The starting design is an 84-residue helical minibinder. Its second helix and the loop that follows lie against a putative phosphoesterase from Bacillaceae, EDD72_101189, or possibly one domain of it. All structures and effects described here are a model's predictions, plausible but untested by experiment.

Target sequence: MKYGIVIYPPREVQDRANALRKRYDSHYSLIPPHITLVDAFEWENISDLTERIEKVAQTIPPFTLKLNKVGTFLPLSPVVYFGFEKNDTIYNLHEKLIHHVLDHEQIFKFTPHLTIAQDLSEQELYDILGRLKMKEYNMEVPVDRIHLCYQLENESWTVYQTFLLKENK

Starting binder sequence: MSEIEQMIEVLKVLLEKVKKKPGARAKRLRKRVELALRALKNGLSMGDPGFDFEDAVEIVKKLVREFFDEFGDDDEILKEFLKQ

This is the structural model for those sequences.
């Protein structure tokens, strides 16, 4: 079964993302607005997977991301996204999930992002990027939980389990 | 061939060559090549890969260079990729 680990932003951020995603994101109906922590992976023992994720979650305090920019992954991927001010905690969370849940090394650089447009022509994506960069962004994304999701046969994603983060004193 | 498809092809060639090499260093390099290959192939499942293209190219080049340095193997596909 194919799984992924994500953060879901608050309603205000979801609504703003969906205003663009409805028109520009081919995955609009498959998954809500999200920030991917761990890209899709296969796993067999769900009890082992959830136990590993819980252990990581209990080492990470709640934190807040600041949505403050728009970016793209062109030419590698035809994607325009909302980006975030640098936050050490989300990088630590990602690293711990890769190392302690998946037993992998981190090979490629992790870039926290919230996709708002994809699978359009490069010209369309650059036009969207250009218009969105003229605006100022300053939205908070409080994070107190992460979600293990799995993919259904129709390719949509649904939550299997939610894990609360834990405050450090 | 897109740039992602080219990197995937280079990693496939590299993987087949490193699988034939003995020892602990070959085993570690093979695992890193396998992880890189999976990340490029699977990064689009949640809607997009979360990595920078120029960083990805440099990481794949480092894996190829490590293979050449360790084993001295002569492969034209891998050589051509390093020239880019």
């Amino acid at each position: 079964m194919k799984y992924g680990i994500v953060i879901y932003p608050p309603r205000e951020v979801q609504d703003r993302a969906n205003a663009l995603r409805k028109r520009y994101d081919s995955h609009y109906s498959l998954i809500p607005p999200h920030i991917t922590l761990v890209d899709a992976f296969e796993w067999e023992n769900i009890s082992d997977l959830t136990e590993r994720i819980e252990k990581v979650a209990q080492t990470i305090p709640p934190f807040t991301l600041k949505l403050n920019k728009v970016g793209t992954f062109l030419p590698l991927s035809p994607v325009v996204y909302f980006g975030f001010e640098k936050n050490d905690t989300i990088y630590n969370l990602h690293e711990k999930l890769i190392h302690h849940v998946l037993d992998h090394e981190q090979i490629f650089k992790f870039t926290p992002h919230l996709t708002i447009a994809q699978d359009l022509s490069e010209q369309e994506l650059y036009d969207i990027l250009g218009r969105l960069k003229m605006k100022e962004y300053n939205m908070e994304v409080p994070v107190d939980r992460i979600h293990l999701c799995y993919q259904l046969e129709n390719e949509s994603w649904t939550v299997y389990q939610t894990f609360l983060l834990k405050e450090n004193k | 061939m897109s740039e992602i498809e080219q990197m995937i092809e280079v990693l496939k060639v590299l993987l087949e060559k490193v699988k034939k090499k003995p020892g602990a260093r070959a085993k570690r390099l093979r695992k890193r090549v396998e992880l890189a290959l999976r990340a490029l192939k699977n990064g689009l499942s949640m809607g997009d890969p979360g990595f920078d293209f120029e960083d990805a190219v440099e990481i794949v080049k480092k894996l190829v260079r490590e293979f050449f340095d360790e084993f001295g193997d002569d492969d034209e596909i891998l050589k051509e990729f390093l020239k880019q």

Binder A36, A39 and L40 in helix 2, F51 in the loop, and A56 and I59 in helix 3 surround target F108. Binder I4 in helix 1, F51 and F53 meet target L76. Along helix 2, R32 and L35 lie against the target's H104 to I107 stretch, and M46 reaches target G4, V6 and W157. In the binder's loop, D48 hydrogen bonds to target H113 and T115, and G50 pairs backbone to backbone with target T111. Each step changes the parent sequence, meaning the best design so far, and is judged against it.

The first step is G43S, in helix 2, and the predicted effect is positive. The glycine only grazes target D39 and the serine makes no steady contact, so direct contacts do not explain the gain. Nearby, binder G47 gains a backbone hydrogen bond to target S77 and binder P49 settles against target F73 and L76, while binder M46 leaves target H34 and W157. Serine is less flexible than glycine and may steady the approach to the loop. G43S enters the parent sequence.

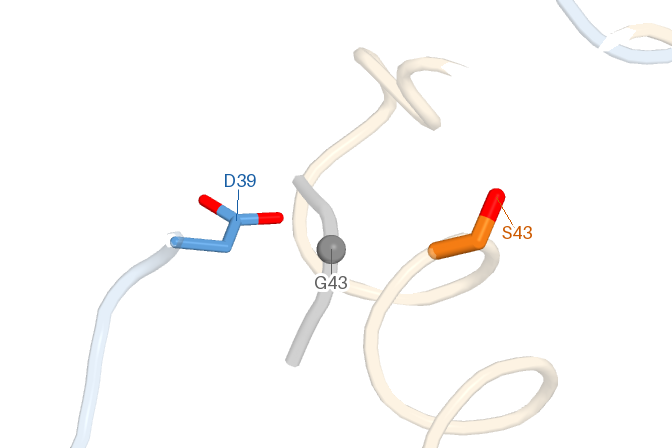
G43S is shown with target D39, with the old side chain gray, the new one orange and target residues blue, as in every close-up. Here and below, any dashes link polar atoms that lie close in one sampled model; a bond that most other predictions lack is treated as absent in the text.

G50S, in the loop, is predicted to be tolerated. The serine keeps the backbone bond to target T111, adds hydrogen bonds to target D39 and packs against target T36 and F110. However, the binder shifts, parting its I4 from target L76 and breaking the salt bridge between its R32 and target E105. Gains and losses may cancel, and the parent sequence stays as it is.

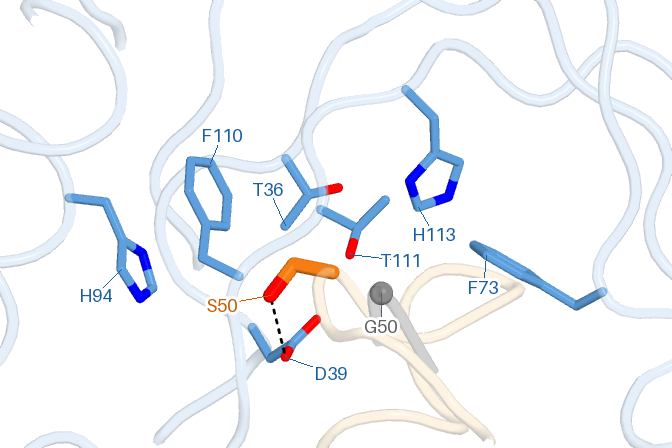
G50S is shown with target T36, D39, F73, H94, F110, T111 and H113.

G50A/F51M is predicted to diminish binding sharply. The model cannot place this variant reliably, so there are no new contacts to read. Alanine adds a methyl group where the loop meets target T111, and flexible methionine replaces the ring lying against target L76 and F108. Either could unsettle the loop, and neither is kept.

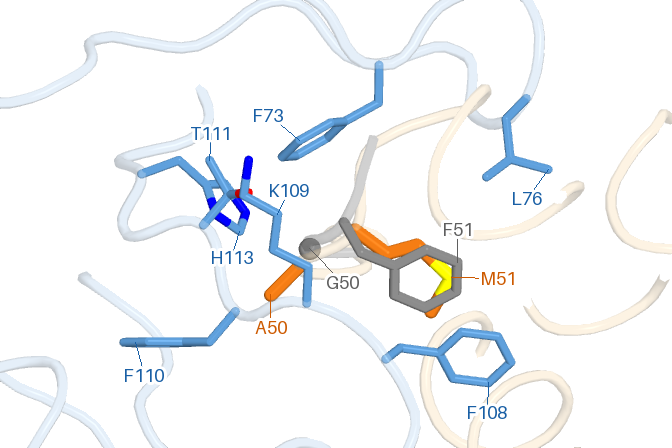
G50A/F51M is shown with target F73, L76, F108, K109, F110, T111 and H113.

For G50M/V60Y, the predicted effect is negative. Binder M50 retains the bond to target T111 and reaches target T36, V38, D39, H94 and F110. In helix 3, V60 only brushes target F108, and the tyrosine finds no steady partner. The binder shifts and again gives up its I4 contact and R32 salt bridge. Either larger side chain may be hard to accommodate, and the pair is dropped.

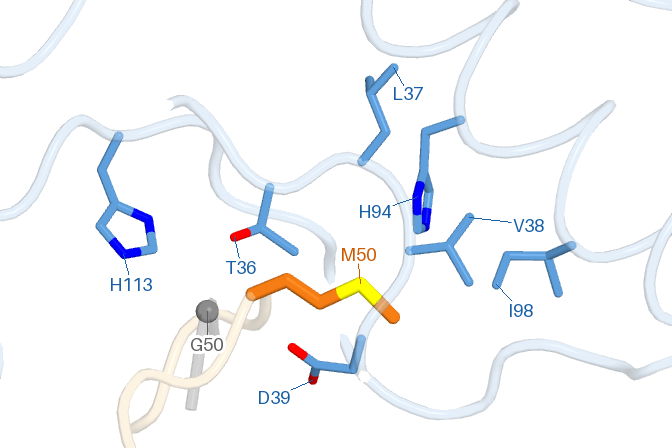
G50M is shown with target T36, L37, V38, D39, H94, I98 and H113.

D48V/F51I, both in the loop, is predicted to leave binding about unchanged. Valine cannot make the aspartate's hydrogen bonds to target H113 and T115, and it only skims the surface. Isoleucine covers target L76 and F108, as phenylalanine does. Neither those bonds nor the ring appears essential, although one change could be masking the other. The parent sequence is retained.

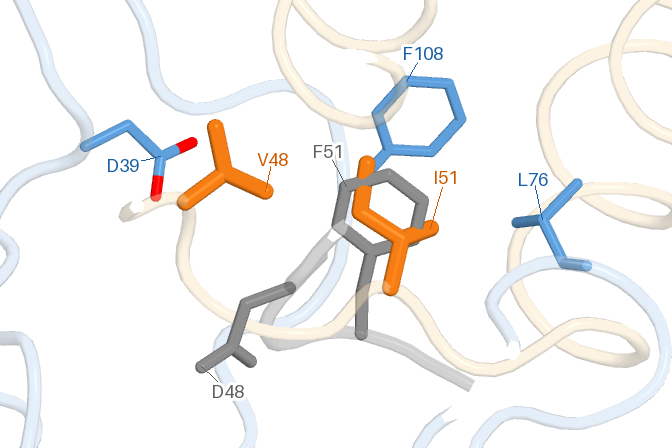
D48V/F51I is shown with target D39, L76 and F108, with the old binder laid onto the new pose.

N42I/D55R is predicted to be very damaging, and no dependable pose emerges. In the parent sequence, N42 in helix 2 lightly touches target A40, and D55 in helix 3 rests against target K109. Arginine would put a positive charge beside that lysine, while isoleucine removes a polar group from helix 2. The cause is unresolved, and both are discarded.

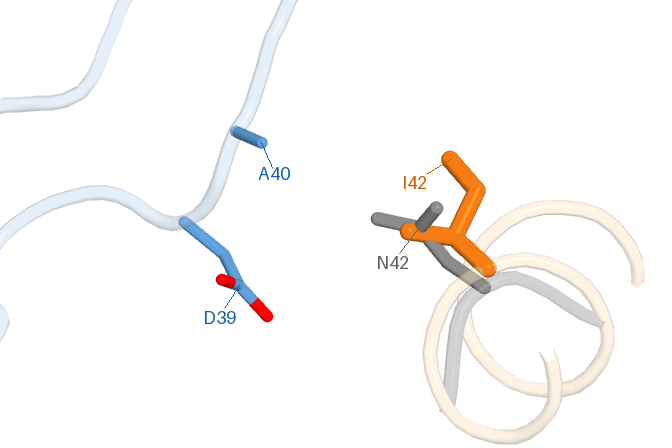
N42I is shown with target D39 and A40, with the variant laid onto the earlier design's pose.

L35K/M46H, both in helix 2, has a strongly negative predicted effect. This variant also lacks a reliable placement. Binder L35 packs against target H104 and I107, a contact that a charged lysine would probably serve poorly. Binder M46 only grazes target A40 in this parent sequence, but histidine could still fit badly there. Neither change is taken up.

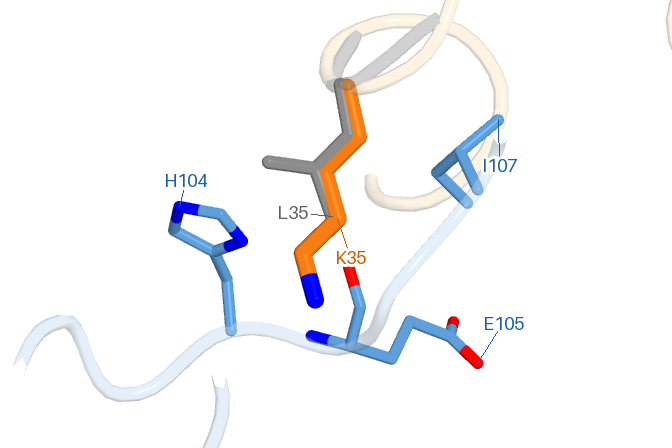
L35K is shown with target H104, E105 and I107, with the variant laid onto the earlier design's pose.

F53A, in helix 3, has a neutral predicted effect. Alanine still touches target P75 and L76, the phenylalanine's partners, and binder N42 gains a hydrogen bond to the backbone of target A40. The ring seems to add little in this setting. With no clear gain, the parent sequence keeps F53.

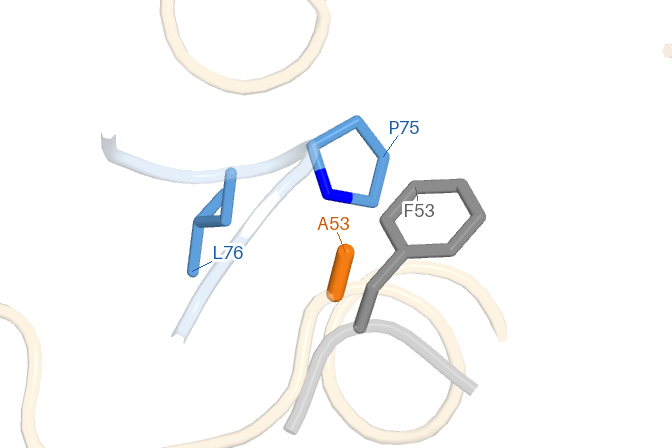
F53A is shown with target P75 and L76.

F53L is predicted to be tolerated. Leucine stays on target L76 and trades P75 for S77. The binder shifts, bringing its M46 onto target W157 but losing the I4 contact and R32 salt bridge. Position 53 evidently accepts nonpolar side chains of quite different sizes, and the parent sequence is unchanged.

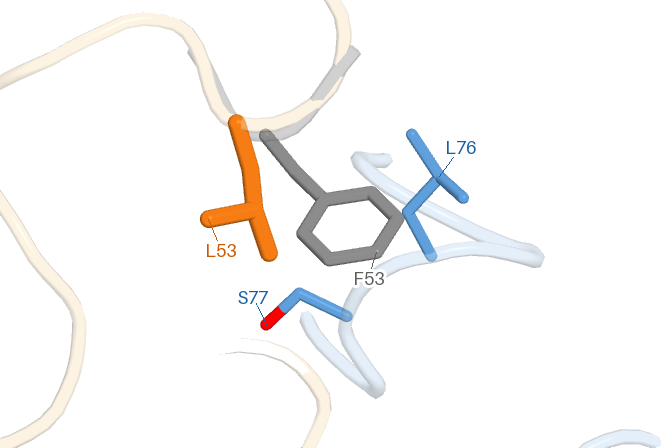
F53L is shown with target L76 and S77, with the old binder laid onto the new pose.

With D48S/G50S, predicted binding stays about level. Binder S48 preserves the hydrogen bonds to target H113 and T115 and packs on target V79, so a neutral hydroxyl can stand in for the carboxylate. Binder S50 again bonds to target D39 and T111. The accompanying shift pulls binder I4 and R32 from their partners, perhaps offsetting the gains, and the pair is not adopted.

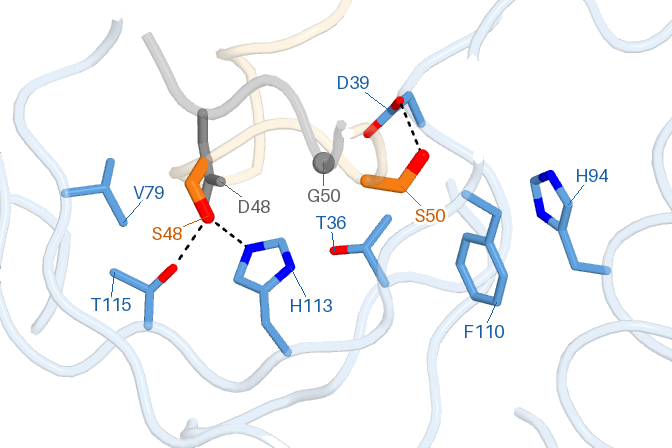
D48S/G50S is shown with target T36, D39, V79, H94, F110, H113 and T115.

R32N, in helix 2, makes little predicted difference. The shorter, neutral asparagine keeps contact with target I107 but loses the salt bridge to target E105. Salt bridges at a protein surface often contribute little because water competes for both charges, and this one may be an example. R32 remains.

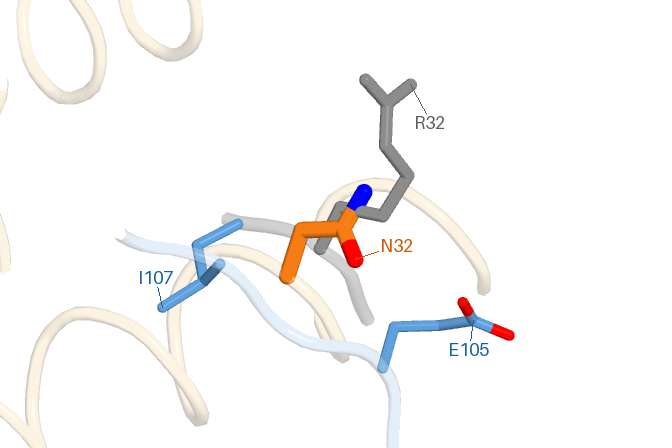
R32N is shown with target E105 and I107.

K31R/F51V is predicted to boost binding. In helix 2, the lysine has no steady partner, while the arginine just reaches target D103. In the loop, valine keeps the phenylalanine's contacts with target L76 and F108. Binder M46 now packs on target G4 and V6 and bonds through its backbone to target D39, although binder G47 and P49 lose the contacts gained in the first step. A smaller residue at 51 may let the binder seat differently, but the arginine could also contribute. Both join the parent sequence.

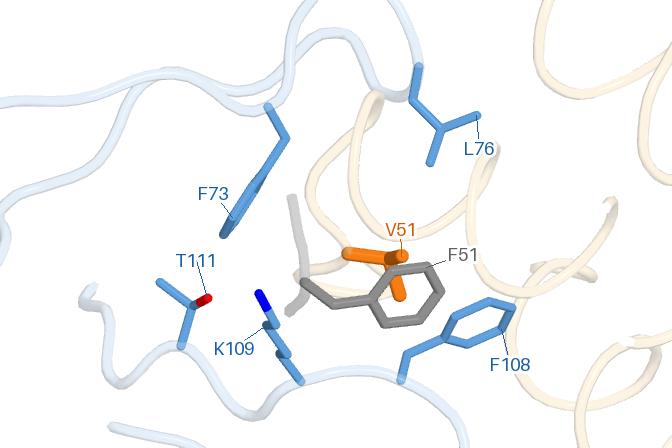
F51V is shown with target F73, L76, F108, K109 and T111.

L44Q/D55L is predicted to diminish binding severely, leaving no trustworthy pose. Binder L44, in helix 2, packs against target K2 and A40 and shares a backbone hydrogen bond with A40. Glutamine would make that patch more polar, while leucine at 55 removes the negative charge beside target K109. Either could be responsible, and both are set aside.

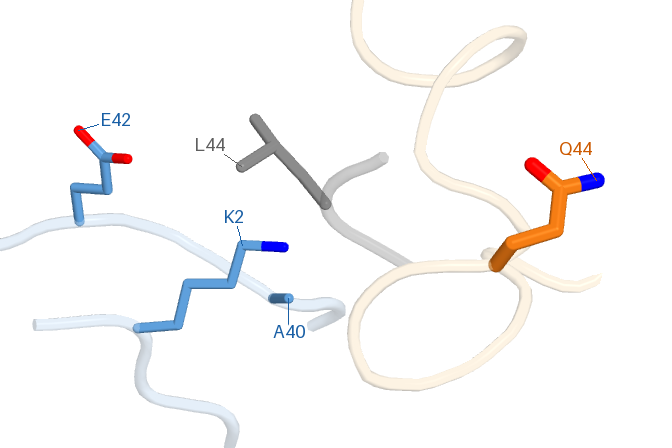
L44Q is shown with target K2, A40 and E42, with the variant laid onto the earlier design's pose.

I4Q/D55N is predicted to be advantageous. In helix 1, glutamine packs against target L76 as isoleucine does. In helix 3, asparagine stays against target K109 and adds a hydrogen bond to its backbone, while binder A56 loses touch with target F108. Unlike aspartate, asparagine can donate a hydrogen bond, which offers a plausible explanation, though the contribution of I4Q cannot be separated. Both are carried forward.

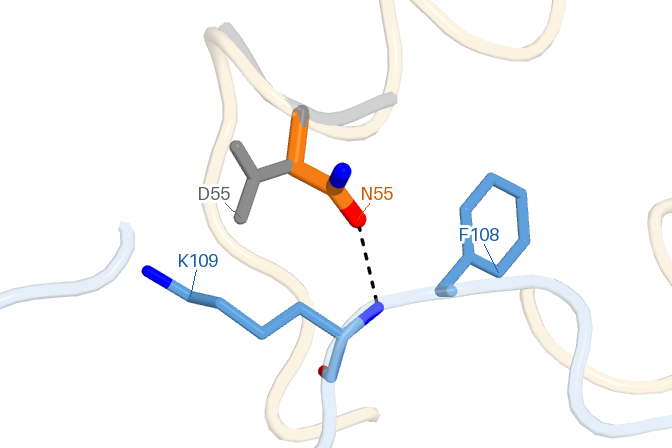
D55N is shown with target F108 and K109.

For G50S/V51F, the predicted effect is strongly negative. Binder G50 now only brushes the target, and serine adds packing on target T36 and hydrogen bonds to target D39. The restored phenylalanine touches target F108 but misses L76, and binder M46 and D48 leave target V6 and V79, respectively. Both residues were acceptable together earlier, so their effect appears to depend on the surrounding sequence. The pair is rejected.

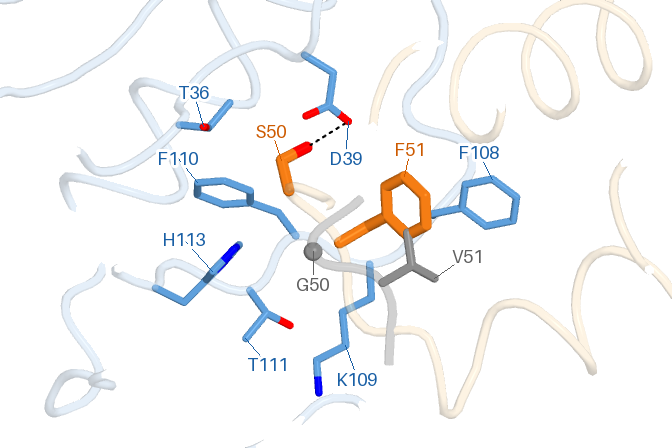
G50S/V51F is shown with target T36, D39, F108, K109, F110, T111 and H113.

S45P/G50S is predicted to be highly damaging. Binder S45 barely reaches target A40 and W157, whereas proline packs on target Q151 and W157. Binder S50 rests on target F73, without the bonds to D39 seen before. Proline lacks a backbone NH and may distort the end of helix 2, though serine at 50 may also suit this parent sequence poorly. Neither is kept.

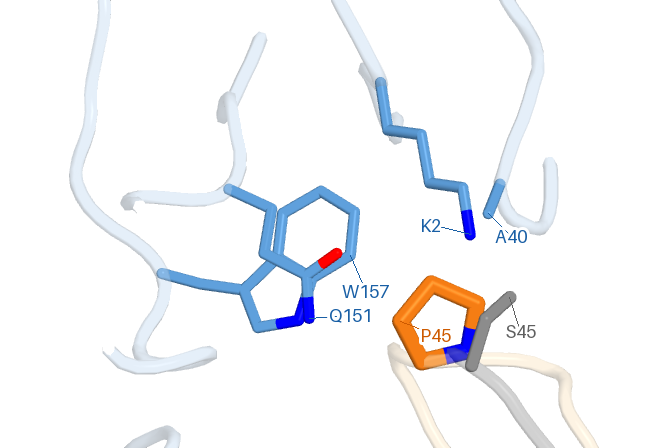
S45P is shown with target K2, A40, Q151 and W157.

P22S/V51F is predicted to diminish binding greatly. Binder position 22 lies in a loop and makes no steady target contact with either residue. Phenylalanine at 51 touches target L76 and F108, like valine, but binder R31 loses a hydrogen bond to the backbone of target D103 and binder D48 leaves target V79. The bulkier ring may disturb the seating, although losing the proline could affect the fold. The parent sequence stands.

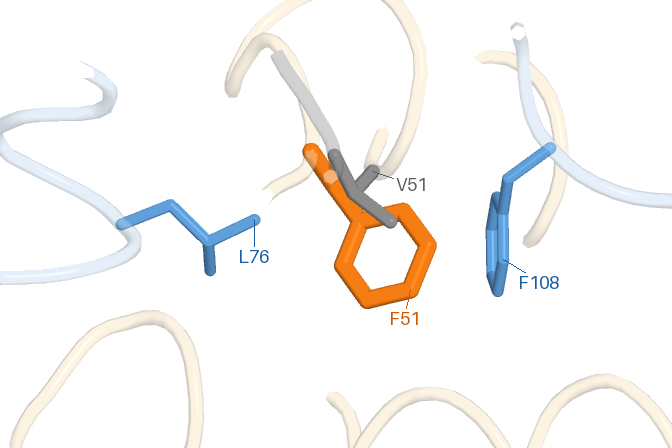
V51F is shown with target L76 and F108.

V51F/F53A has a large negative predicted effect. Binder F51 contacts target L76 and F108, A53 keeps L76 but loses P75, and binder R28 loses a salt bridge to target E105. F53A was tolerated alone earlier, and every variant restoring F51 fares much worse. This suggests that the present parent sequence prefers valine at 51, though V51F is never tested alone. Both changes are discarded.

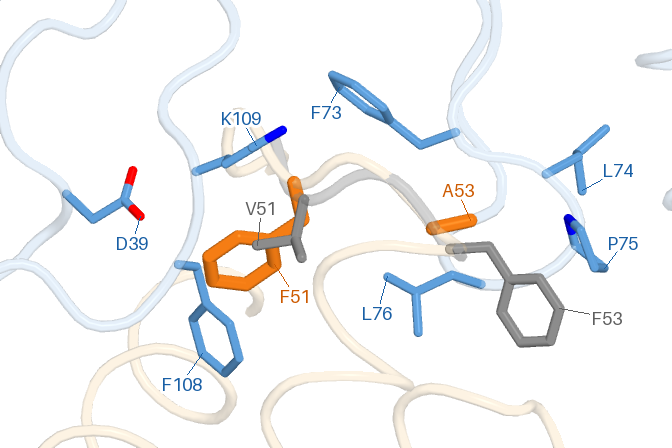
V51F/F53A is shown with target D39, F73, L74, P75, L76, F108 and K109.

The best design overall carries I4Q/K31R/G43S/F51V/D55N. It is predicted to bind far better than the starting design, and its interface is modelled with confidence.

Final binder sequence: MSEQEQMIEVLKVLLEKVKKKPGARAKRLRRRVELALRALKNSLSMGDPGVDFENAVEIVKKLVREFFDEFGDDDEILKEFLKQ

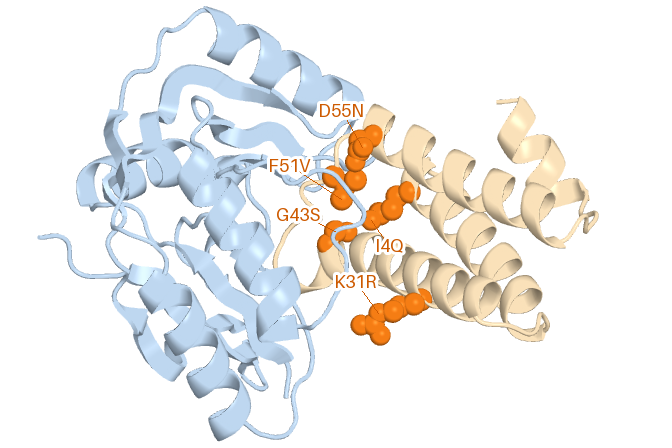
The whole final complex is shown with the target pale blue, the binder pale orange and the side chains that differ from the start as orange spheres.

For this target, the predictions favor nonpolar cover over its loop residues L76, I107 and F108. Binder A36, A39, L40 and I59 surround target F108, binder L35 covers target H104 and I107, and a compact valine at binder 51 spans target L76 and F108. Binder M46 supplies another nonpolar contact at target G4, V6, A40 and W157. Around these, the favored design has serine at 43 and polar side chains that reach the target's backbone, with R31 bonding to target D103 and N55 to target K109. There is more freedom at binder 32, 48 and 53, where the salt bridge, the carboxylate and the ring each appear dispensable in the earlier parent sequence.

The predictions favor keeping glycine at binder 50, since added contacts there never bring a net gain, and avoiding a return to phenylalanine at 51. They also caution against lysine at 35, isoleucine at 42, glutamine at 44, proline at 45, histidine at 46, and arginine or leucine at 55, though each of these is seen only alongside another change.